Student: The target is a bacterial DUF3127 domain-containing protein: MTIQISGKLHAIFEAQQITERFRKREFVLELSDNPDYPQYVMFQLANDRCDHIDGFGIGDIVHLEFNLRGREWNSPQGDTKYFNSLDVWKIEKTGSGNNALSGTDEPPPHNDEFLKDVPF

The starting nanobody, numbered sequentially along its chain, is: QVQLVESGGGLVQPGGRLRLSCAASGFSFDDAIMQWYRQSPGTERELVAAIMPGSGTTDYGDSVKGRFTISRDNAKTTVYLEMNSLKPEDTATYYCSAFVDYEDYWGRGTQVTVSS

Structure prediction before any mutation:
């Protein structure tokens, strides 16, 4: 299942070798459909894809294609925990926060109701 | 290559003590939930103890709570199970397990026999 989203790079972490066959790199995207209530969402890149974020910078506007990955884990007491990850297989820069760009940094409007300051 | 190697099993009398060790390699040990399972012939595997990465928070199944203690040494990438007040129903093959990055890994097991 492939999901797409665009947002601003907020944090990029170092790659981490998990097993001999699996390396991951986490990064955080700022989602600002409503600028007053930004969301900070962690994504990860796997294996060779960890290098696909090389050359990106904090503040860059990017477009992601990713999958949901999830597992349940049952504790010895029988409680269930859910672990989710957002596994990115494609990342593209569509704008840059460090290089002033003519007219491409505006987030798309998503819900006008959060942009209204007056309850009237 | 992920490897989990258990040791310290054996034959012990009821009321006795054993300490199991699990030497781990080939994965990010510091990020893993480390676990001990046991299985007797003809039964399903039972998760008896788990220890969280980071905080080291522990959890135990009701059948062993207060008698077993799980611990981990991240510098040695080793997890332990201290078993006290052993009972005949504790007789099983004990497996070390790691849950890391949404995958389960298993050791080959060590036999514990509590003989009355």
């Amino acid at each position: 299942m492939t999901i797409q989203i665009s947002g601003k790079l907020h944090a990029i972490f170092e790659a981490q070798q998990i097993t001999e066959r699996f390396r991951k790199r986490e990064f955080v995207l700022e989602l600002s459909d409503n600028p007053d209530y930004p969301q900070y969402v962690m994504f990860q890149l796997a294996n060779d894809r960890c290098d696909h974020i090389d050359g990106f910078g904090i503040g860059d506007i990017v477009h992601l294609e990713f999958n949901l990955r999830g597992r349940e884990w049952n504790s010895p007491q029988g409680d269930t925990k859910y672990f989710n990850s957002l596994d990115v297989w494609k990342i593209e820069k569509t704008g840059s926060g460090n290089n002033a760009l003519s007219g491409t940094d505006e987030p798309p409007p998503h819900n006008d109701e959060f942009l209204k300051d007056v309850p009237f | 290559q992920v490897q989990l190697v258990e040791s310290g099993g054996g034959l012990v009398q009821p009321g006795g003590r054993l300490r199991l060790s699990c030497a781990a390699s080939g994965f990010s040990f510091d990020d893993a939930i480390m676990q001990w399972y046991r299985q007797s012939p003809g039964t399903e595997r039972e998760l008896v103890a788990a220890i969280m990465p980071g905080s080291g928070t522990t959890d135990y199944g009701d059948s062993v709570k207060g008698r077993f203690t799980i611990s981990r040494d991240n510098a040695k990438t080793t997890v332990y199970l201290e078993m006290n007040s052993l009972k005949p129903e504790d007789t099983a093959t004990y497996y070390c397990s790691a849950f890391v990055d949404y995958e389960d890994y298993w050791g080959r097991g060590t036999q514990v026999t509590v003989s009355s």

Tutor: Every structure here is computed, and every binding outcome comes from scoring those modelled interfaces rather than from measurement.

Student: What happens with valine in place of the binder's Gln35 in CDR1, and asparagine in place of Asp59 in CDR2?

Tutor: The pair is predicted to weaken binding. Neither the parent nor this variant has a reliable pose, so contacts cannot say why.

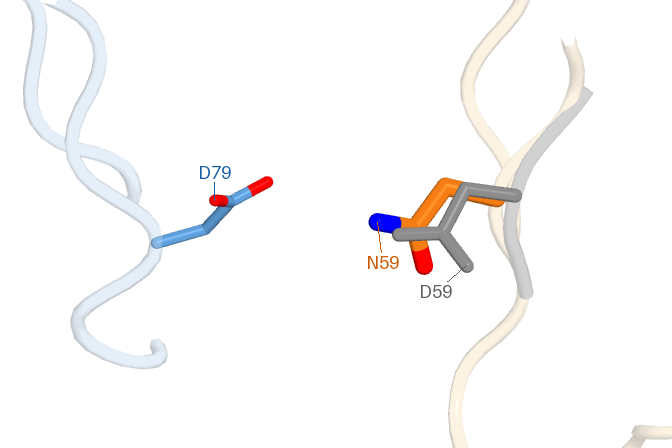
Asparagine in place of Asp59 near target Asp79, with the parent overlaid on the variant's pose; old side chains are gray, new ones orange and target residues blue. Only one of the repeated predictions is pictured each time, with dashes for its possible hydrogen bonds; only those that persist from model to model count as bonds in the text.

Student: And leucine in place of both Phe27 and Ile33, in CDR1?

Tutor: That is predicted to be harmless, but no help. Both positions stay hydrophobic, and the pose stays uncertain.

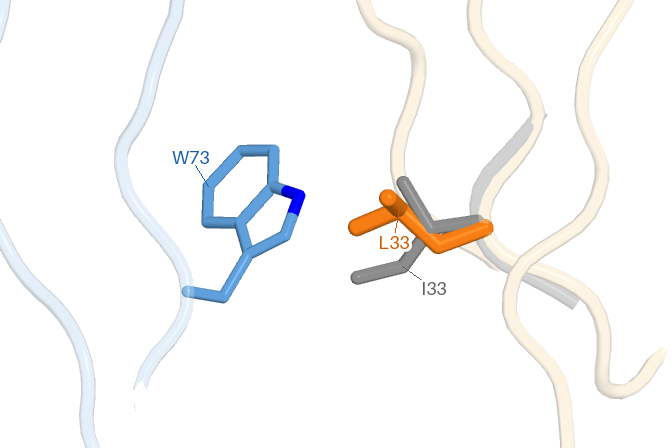
Leucine in place of Ile33, with target Trp73.

Student: What about valine in place of Ser28 in CDR1, with tryptophan in place of Met52 in CDR2?

Tutor: This variant is predicted to bind more weakly. It adds nonpolar bulk to two loops without finding a dependable position on the target.

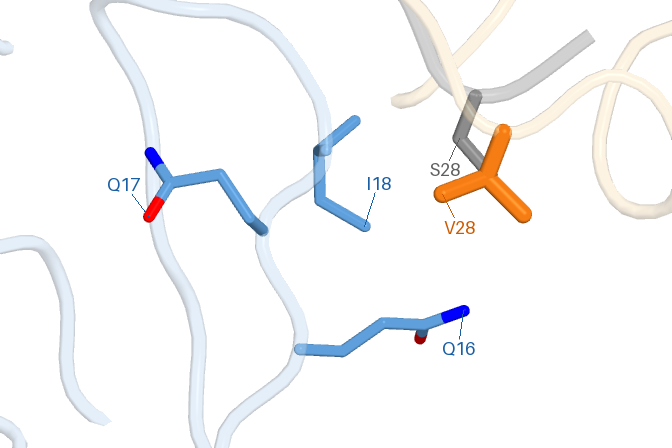
Valine in place of Ser28, with target Gln16, Gln17 and Ile18.

Student: Leucine in place of Phe27 again, now with arginine in place of Ser28?

Tutor: Together they are predicted to be harmful. The long, positive arginine may be responsible, since Leu27 appeared in a neutral pair, but there is no trustworthy structure to check.

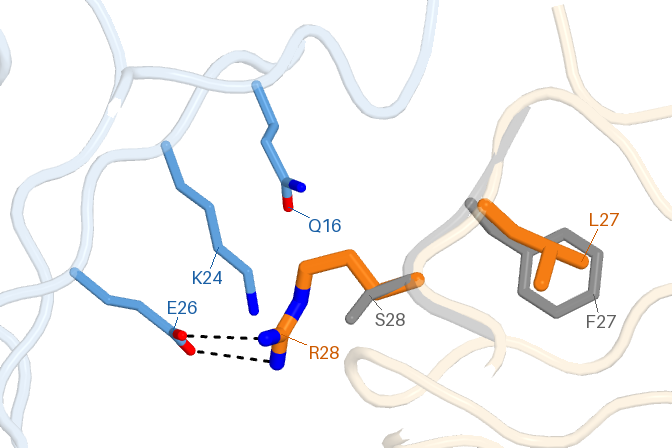
Arginine in place of Ser28 and leucine in place of Phe27, with target Gln16, Lys24 and Glu26.

Student: Suppose we have asparagine in place of Ser28 and glycine in place of Met52?

Tutor: Binding is predicted to weaken. Glycine removes a side chain and loosens the backbone, though with the pose unresolved neither edit can be blamed.

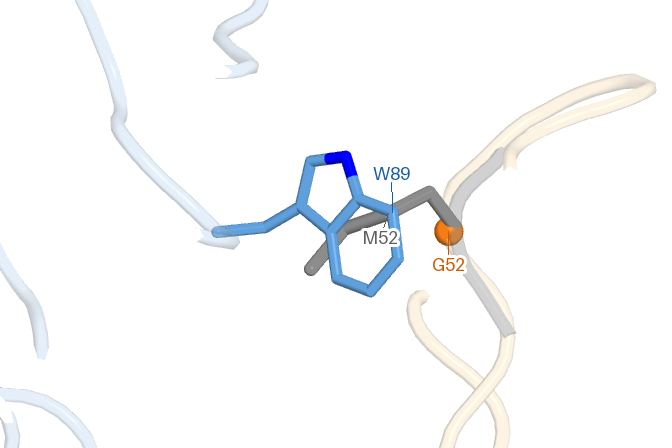
Glycine in place of Met52, with target Trp89.

Student: How about valine in place of Ile33, with tryptophan in place of Phe99 in CDR3?

Tutor: Those edits are predicted to be harmful. One side chain shrinks, the other grows, and the placement remains too doubtful to interpret.

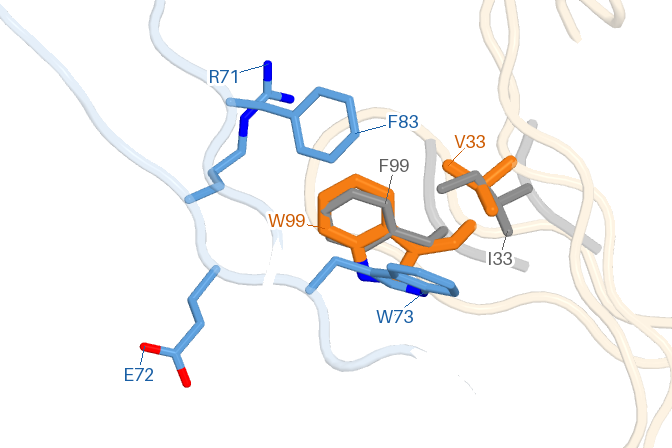
Tryptophan in place of Phe99 and valine in place of Ile33, with target Arg71, Glu72, Trp73 and Phe83.

Student: Serine in place of both Gly26 and Asp31, in CDR1?

Tutor: Predicted binding is about unchanged, and there is still no settled pose. The starting design remains the parent.

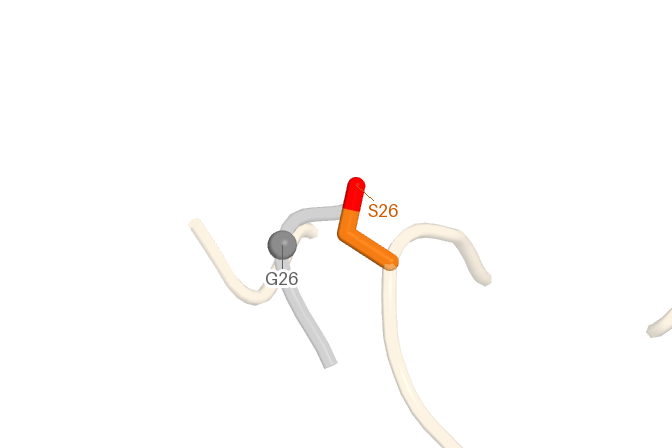
Serine in place of Gly26, with no target residue close enough to draw.

Student: What of leucine in place of Ile33, with leucine in place of Tyr102 in CDR3?

Tutor: This variant is predicted to bind far more tightly, and it becomes the parent. A confident pose emerges, with Leu33 against the target's Trp73. Leu102 lies on the target's Arg69, Gly70, Arg71 and Phe83, and its backbone hydrogen-bonds to Arg71. A compact nonpolar side chain plausibly fits over glycine and the arginine stems better than tyrosine. Leu33 brought no gain in its earlier pairing, which points toward Leu102 without isolating it.

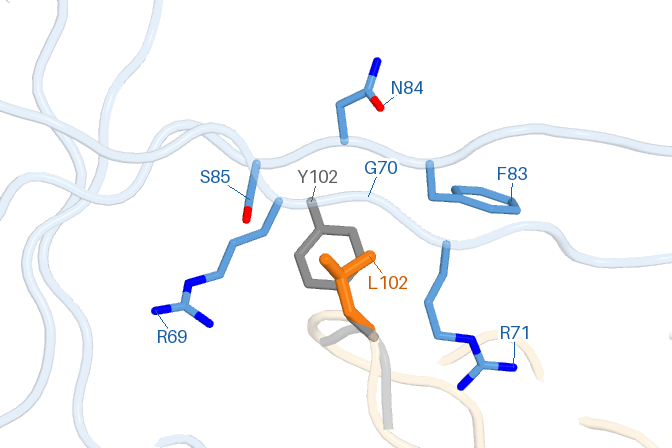
Leucine in place of Tyr102, with target Arg69, Gly70, Arg71 and Phe83.

Student: From there, glycine in place of Phe99 and phenylalanine in place of Leu102?

Tutor: That is predicted to weaken binding greatly. The parent's Phe99 rests on the target's Arg71 and Phe83, which Leu102 also touches, and the variant loses any reliable pose. Removing one ring may leave a gap, while adding the other may crowd the site.

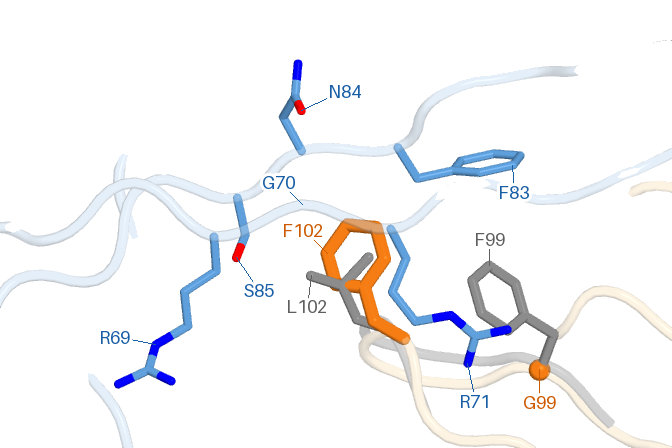
Phenylalanine in place of Leu102 and glycine in place of Phe99, overlaid on the parent's pose, with target Arg69, Gly70, Arg71 and Phe83.

Student: Alanine in place of Ser28, with glutamate in place of Asp101 in CDR3?

Tutor: The pair is predicted to be helpful, and both edits carry forward. Ala28 gives up serine's hydrogen bond to the target's Gln16 but keeps its packing and backbone hydrogen bond with target Ile18. Glu101 retains aspartate's contact with target Phe22 and salt bridge to Lys24, and also reaches Ile18. Its extra length may help, though the credit is shared.

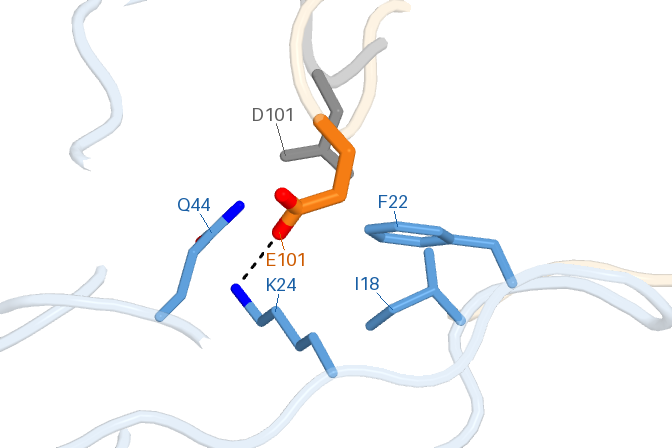
Glutamate in place of Asp101, with target Ile18, Phe22, Lys24 and Gln44.

Student: Next, isoleucine in place of Leu33, and leucine in place of Val100 in CDR3?

Tutor: These are predicted to strengthen binding, giving a new parent. The restored Ile33 touches the target's Phe83 as well as Trp73, and Leu100 settles against target Ile18, which valine only grazed. Both appear to fill nonpolar space better. Elsewhere, the binder's Phe99 gains contact with Trp73 while its Leu47 loses it, and its Asp59 gains a hydrogen bond to the backbone of target Gln77.

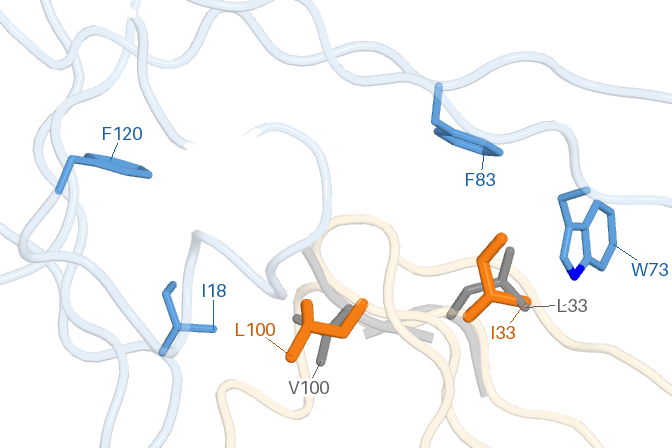
Isoleucine in place of Leu33 and leucine in place of Val100, with target Ile18, Trp73 and Phe83.

Student: In CDR2, what about alanine in place of Gly54 and serine in place of Asp59?

Tutor: They are predicted to be harmless, with no gain, so the parent stays. Position 54 has no steady target contact either way. Ser59 still touches the target's Pro76 but drops aspartate's hydrogen bonds to Ser75 and Gln77, and the binder's Tyr60 and Asp62 lose theirs to Gln77. Those bonds apparently contribute little overall.

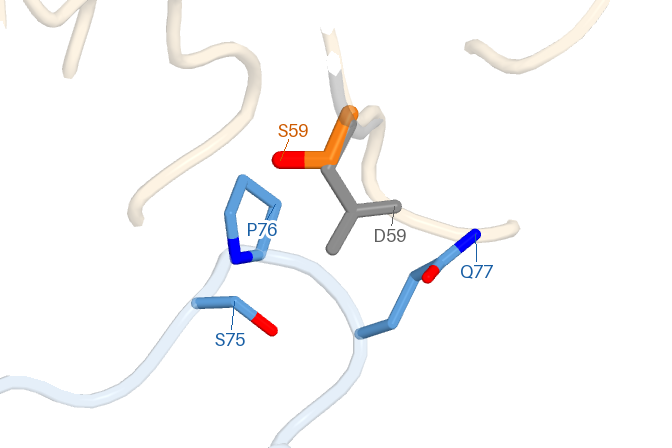
Serine in place of Asp59, with target Ser75, Pro76 and Gln77.

Student: And serine in place of Asp59 with aspartate in place of Gly56?

Tutor: Again, binding is predicted to hold about level. Position 56 makes no lasting contact before or after, Ser59 keeps only target Pro76, and the binder's Asp62 lets go of target Gln77. Exposed polar bonds may add little because water can replace them.

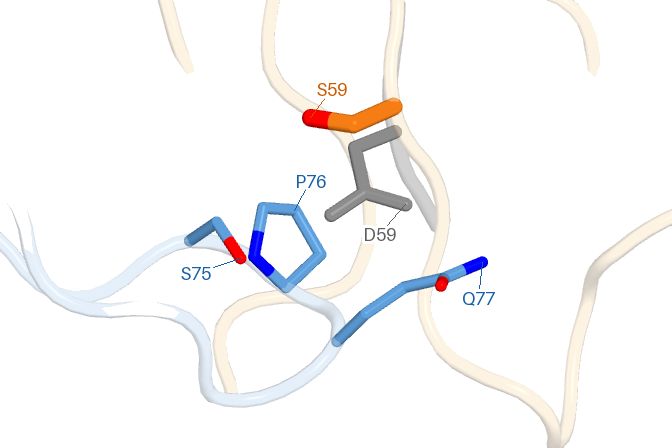
Serine in place of Asp59 in this variant, with target Ser75, Pro76 and Gln77.

Student: Asparagine in place of Ala28, with valine in place of Leu100?

Tutor: This variant is predicted to bind more weakly. Asn28 preserves the backbone hydrogen bond with the target's Ile18, but neither edited residue now packs against it. The binder's Asp31 also loses its hydrogen bond to target Gln16. Covering Ile18 seems to matter.

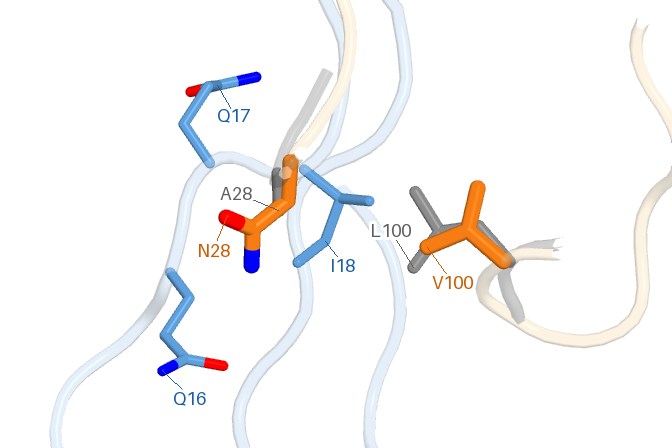
Asparagine in place of Ala28 and valine in place of Leu100, with target Gln16, Gln17 and Ile18.

Student: Within CDR3, methionine in place of Phe99 and aspartate in place of Glu103?

Tutor: The combination is predicted to be harmful. Met99 keeps phenylalanine's target partners, Arg71, Trp73 and Phe83, but the shorter Asp103 loses the salt bridge to target Arg69 and only brushes it and Arg71. Lost reach is a likely cause, though the missing ring could contribute.

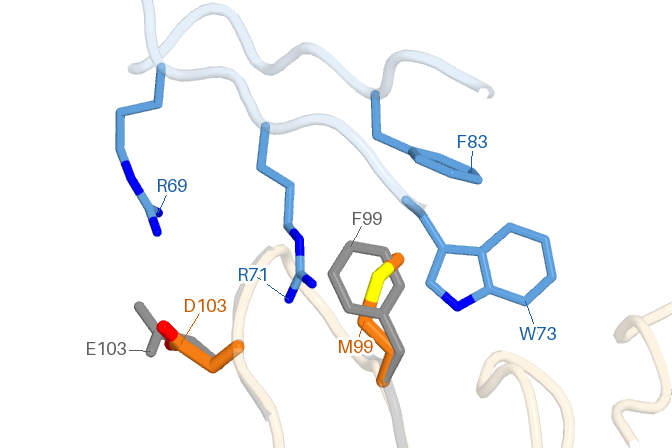
Methionine in place of Phe99 and aspartate in place of Glu103, with target Arg69, Arg71, Trp73 and Phe83.

Student: Methionine in place of Ile33, and tyrosine in place of Asp59?

Tutor: They are predicted to leave binding much as it was, and are not kept. Met33 holds the target's Trp73 but loses Phe83, which the binder's Met52 picks up. Tyr59 trades hydrogen bonds for packing on target Trp73, Ser75 and Pro76. Neighboring contacts shift too, and gains and losses may cancel.

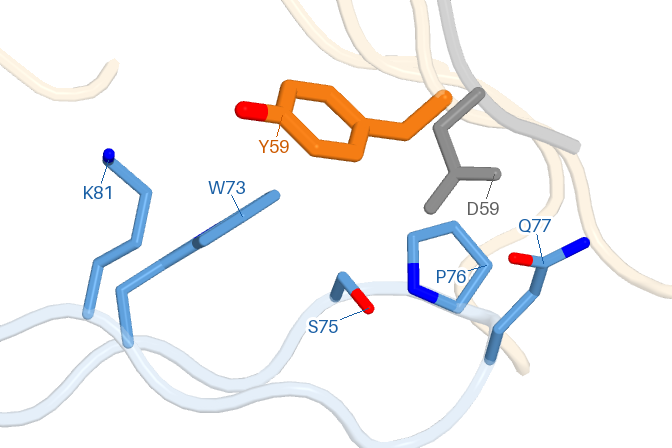
Tyrosine in place of Asp59, with target Trp73, Ser75, Pro76 and Gln77.

Student: What about aspartate in place of Glu101 and arginine in place of Glu103?

Tutor: Weaker binding is predicted. Asp101 still touches the target's Phe22 and pairs with Lys24. Arg103 forfeits the salt bridge to target Arg69, instead contacting Pro119 in the target's tail and hydrogen-bonding to its backbone. A positive charge probably suits this arginine-rich patch poorly.

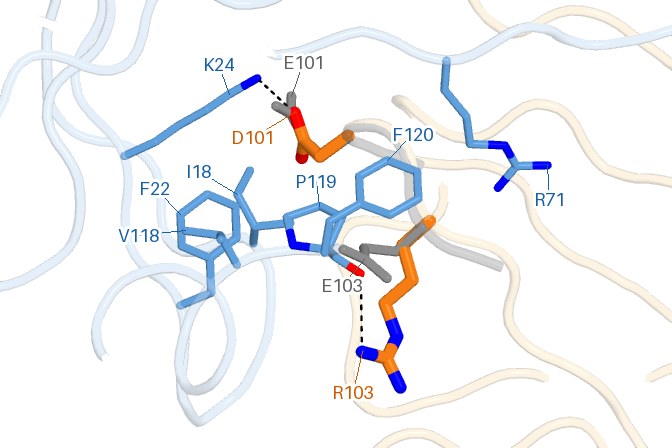
Aspartate in place of Glu101 and arginine in place of Glu103, with target Phe22, Lys24, Arg71 and Pro119.

Student: Valine in place of Ile33, with tyrosine in place of Met52?

Tutor: That pair is predicted to weaken binding. The smaller Val33 loses the target's Phe83 and scarcely reaches Trp73, while Tyr52 contacts Trp73 as methionine did. Hydrogen bonds from the binder's Asp59 and Asp62 to the target's Ser75–Gln77 stretch vanish too, but similar losses were tolerated before, so poorer packing is the likelier cause.

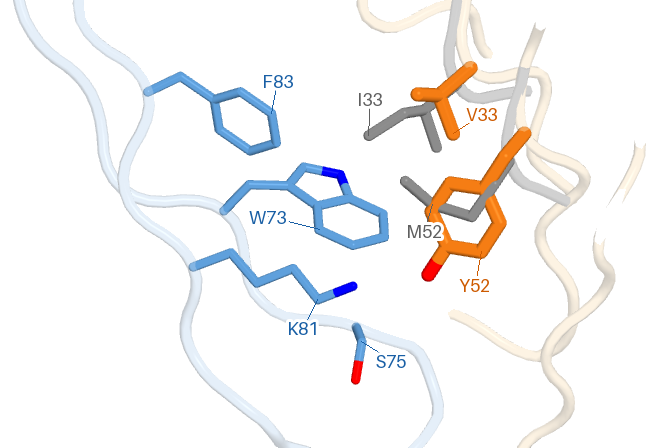
Tyrosine in place of Met52 and valine in place of Ile33, with target Trp73, Ser75, Lys81 and Phe83.

Student: Glutamine in place of Ala50 in CDR2, and glutamate in place of Asp104 in CDR3?

Tutor: This is predicted to be very harmful. In the parent, Ala50 tucks against the target's Trp73 and Pro76, and Asp104 forms a salt bridge with target Arg71; the variant has no dependable pose. Glutamine may be too large for that space, or glutamate may misplace the charge.

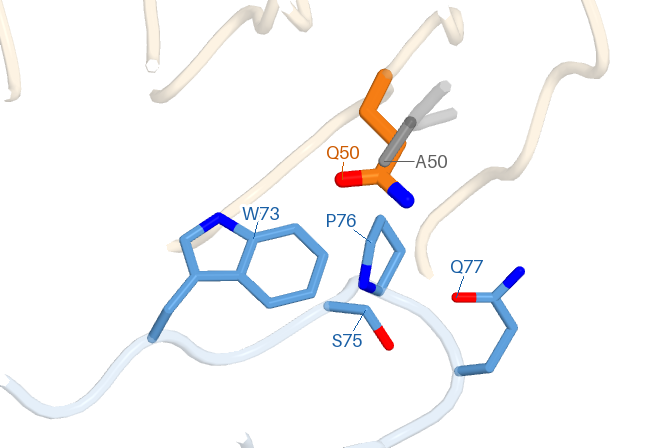
Glutamine in place of Ala50, with target Trp73, Ser75, Pro76 and Gln77.

Student: Which design comes out best overall?

Tutor: The current parent, which differs from the start by Ala28, Leu100, Glu101 and Leu102. It has a confident interface and is predicted to bind far more tightly: QVQLVESGGGLVQPGGRLRLSCAASGFAFDDAIMQWYRQSPGTERELVAAIMPGSGTTDYGDSVKGRFTISRDNAKTTVYLEMNSLKPEDTATYYCSAFLELEDYWGRGTQVTVSS

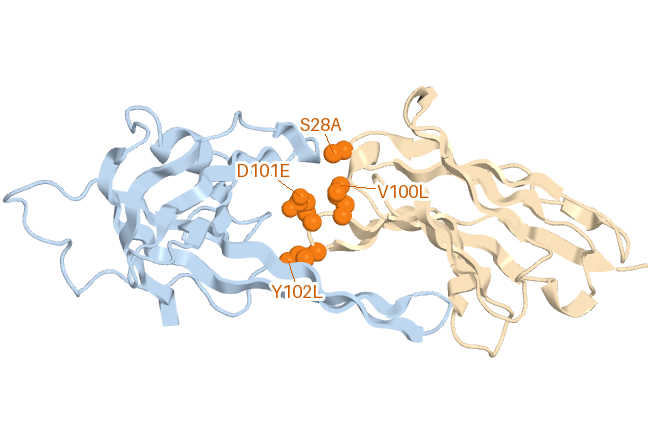
The final complex, with the target pale blue, the binder pale orange and side chains that differ from the start as orange spheres.

Student: So what does this target want from a binder?

Tutor: The predictions favor nonpolar packing flanked by acidic residues, with CDR3 carrying much of the interface. The binder's Leu102 and Phe99 cover the target's Arg69–Trp73 strand and Phe83, while its Ile33, Met52 and small Ala50 surround Trp73. Ala28 and Leu100 cover target Ile18. The binder's Glu101, Glu103 and Asp104 pair with target Lys24, Arg69 and Arg71, respectively. Binder positions 54, 56 and 59 look more tolerant.

Since edits came in pairs, the cautions are inferences. The predictions argue against an aromatic ring at binder position 102, losing the ring at 99, larger side chains at 28 or 50, valine at 33 or 100, and a shorter or positive side chain at 103.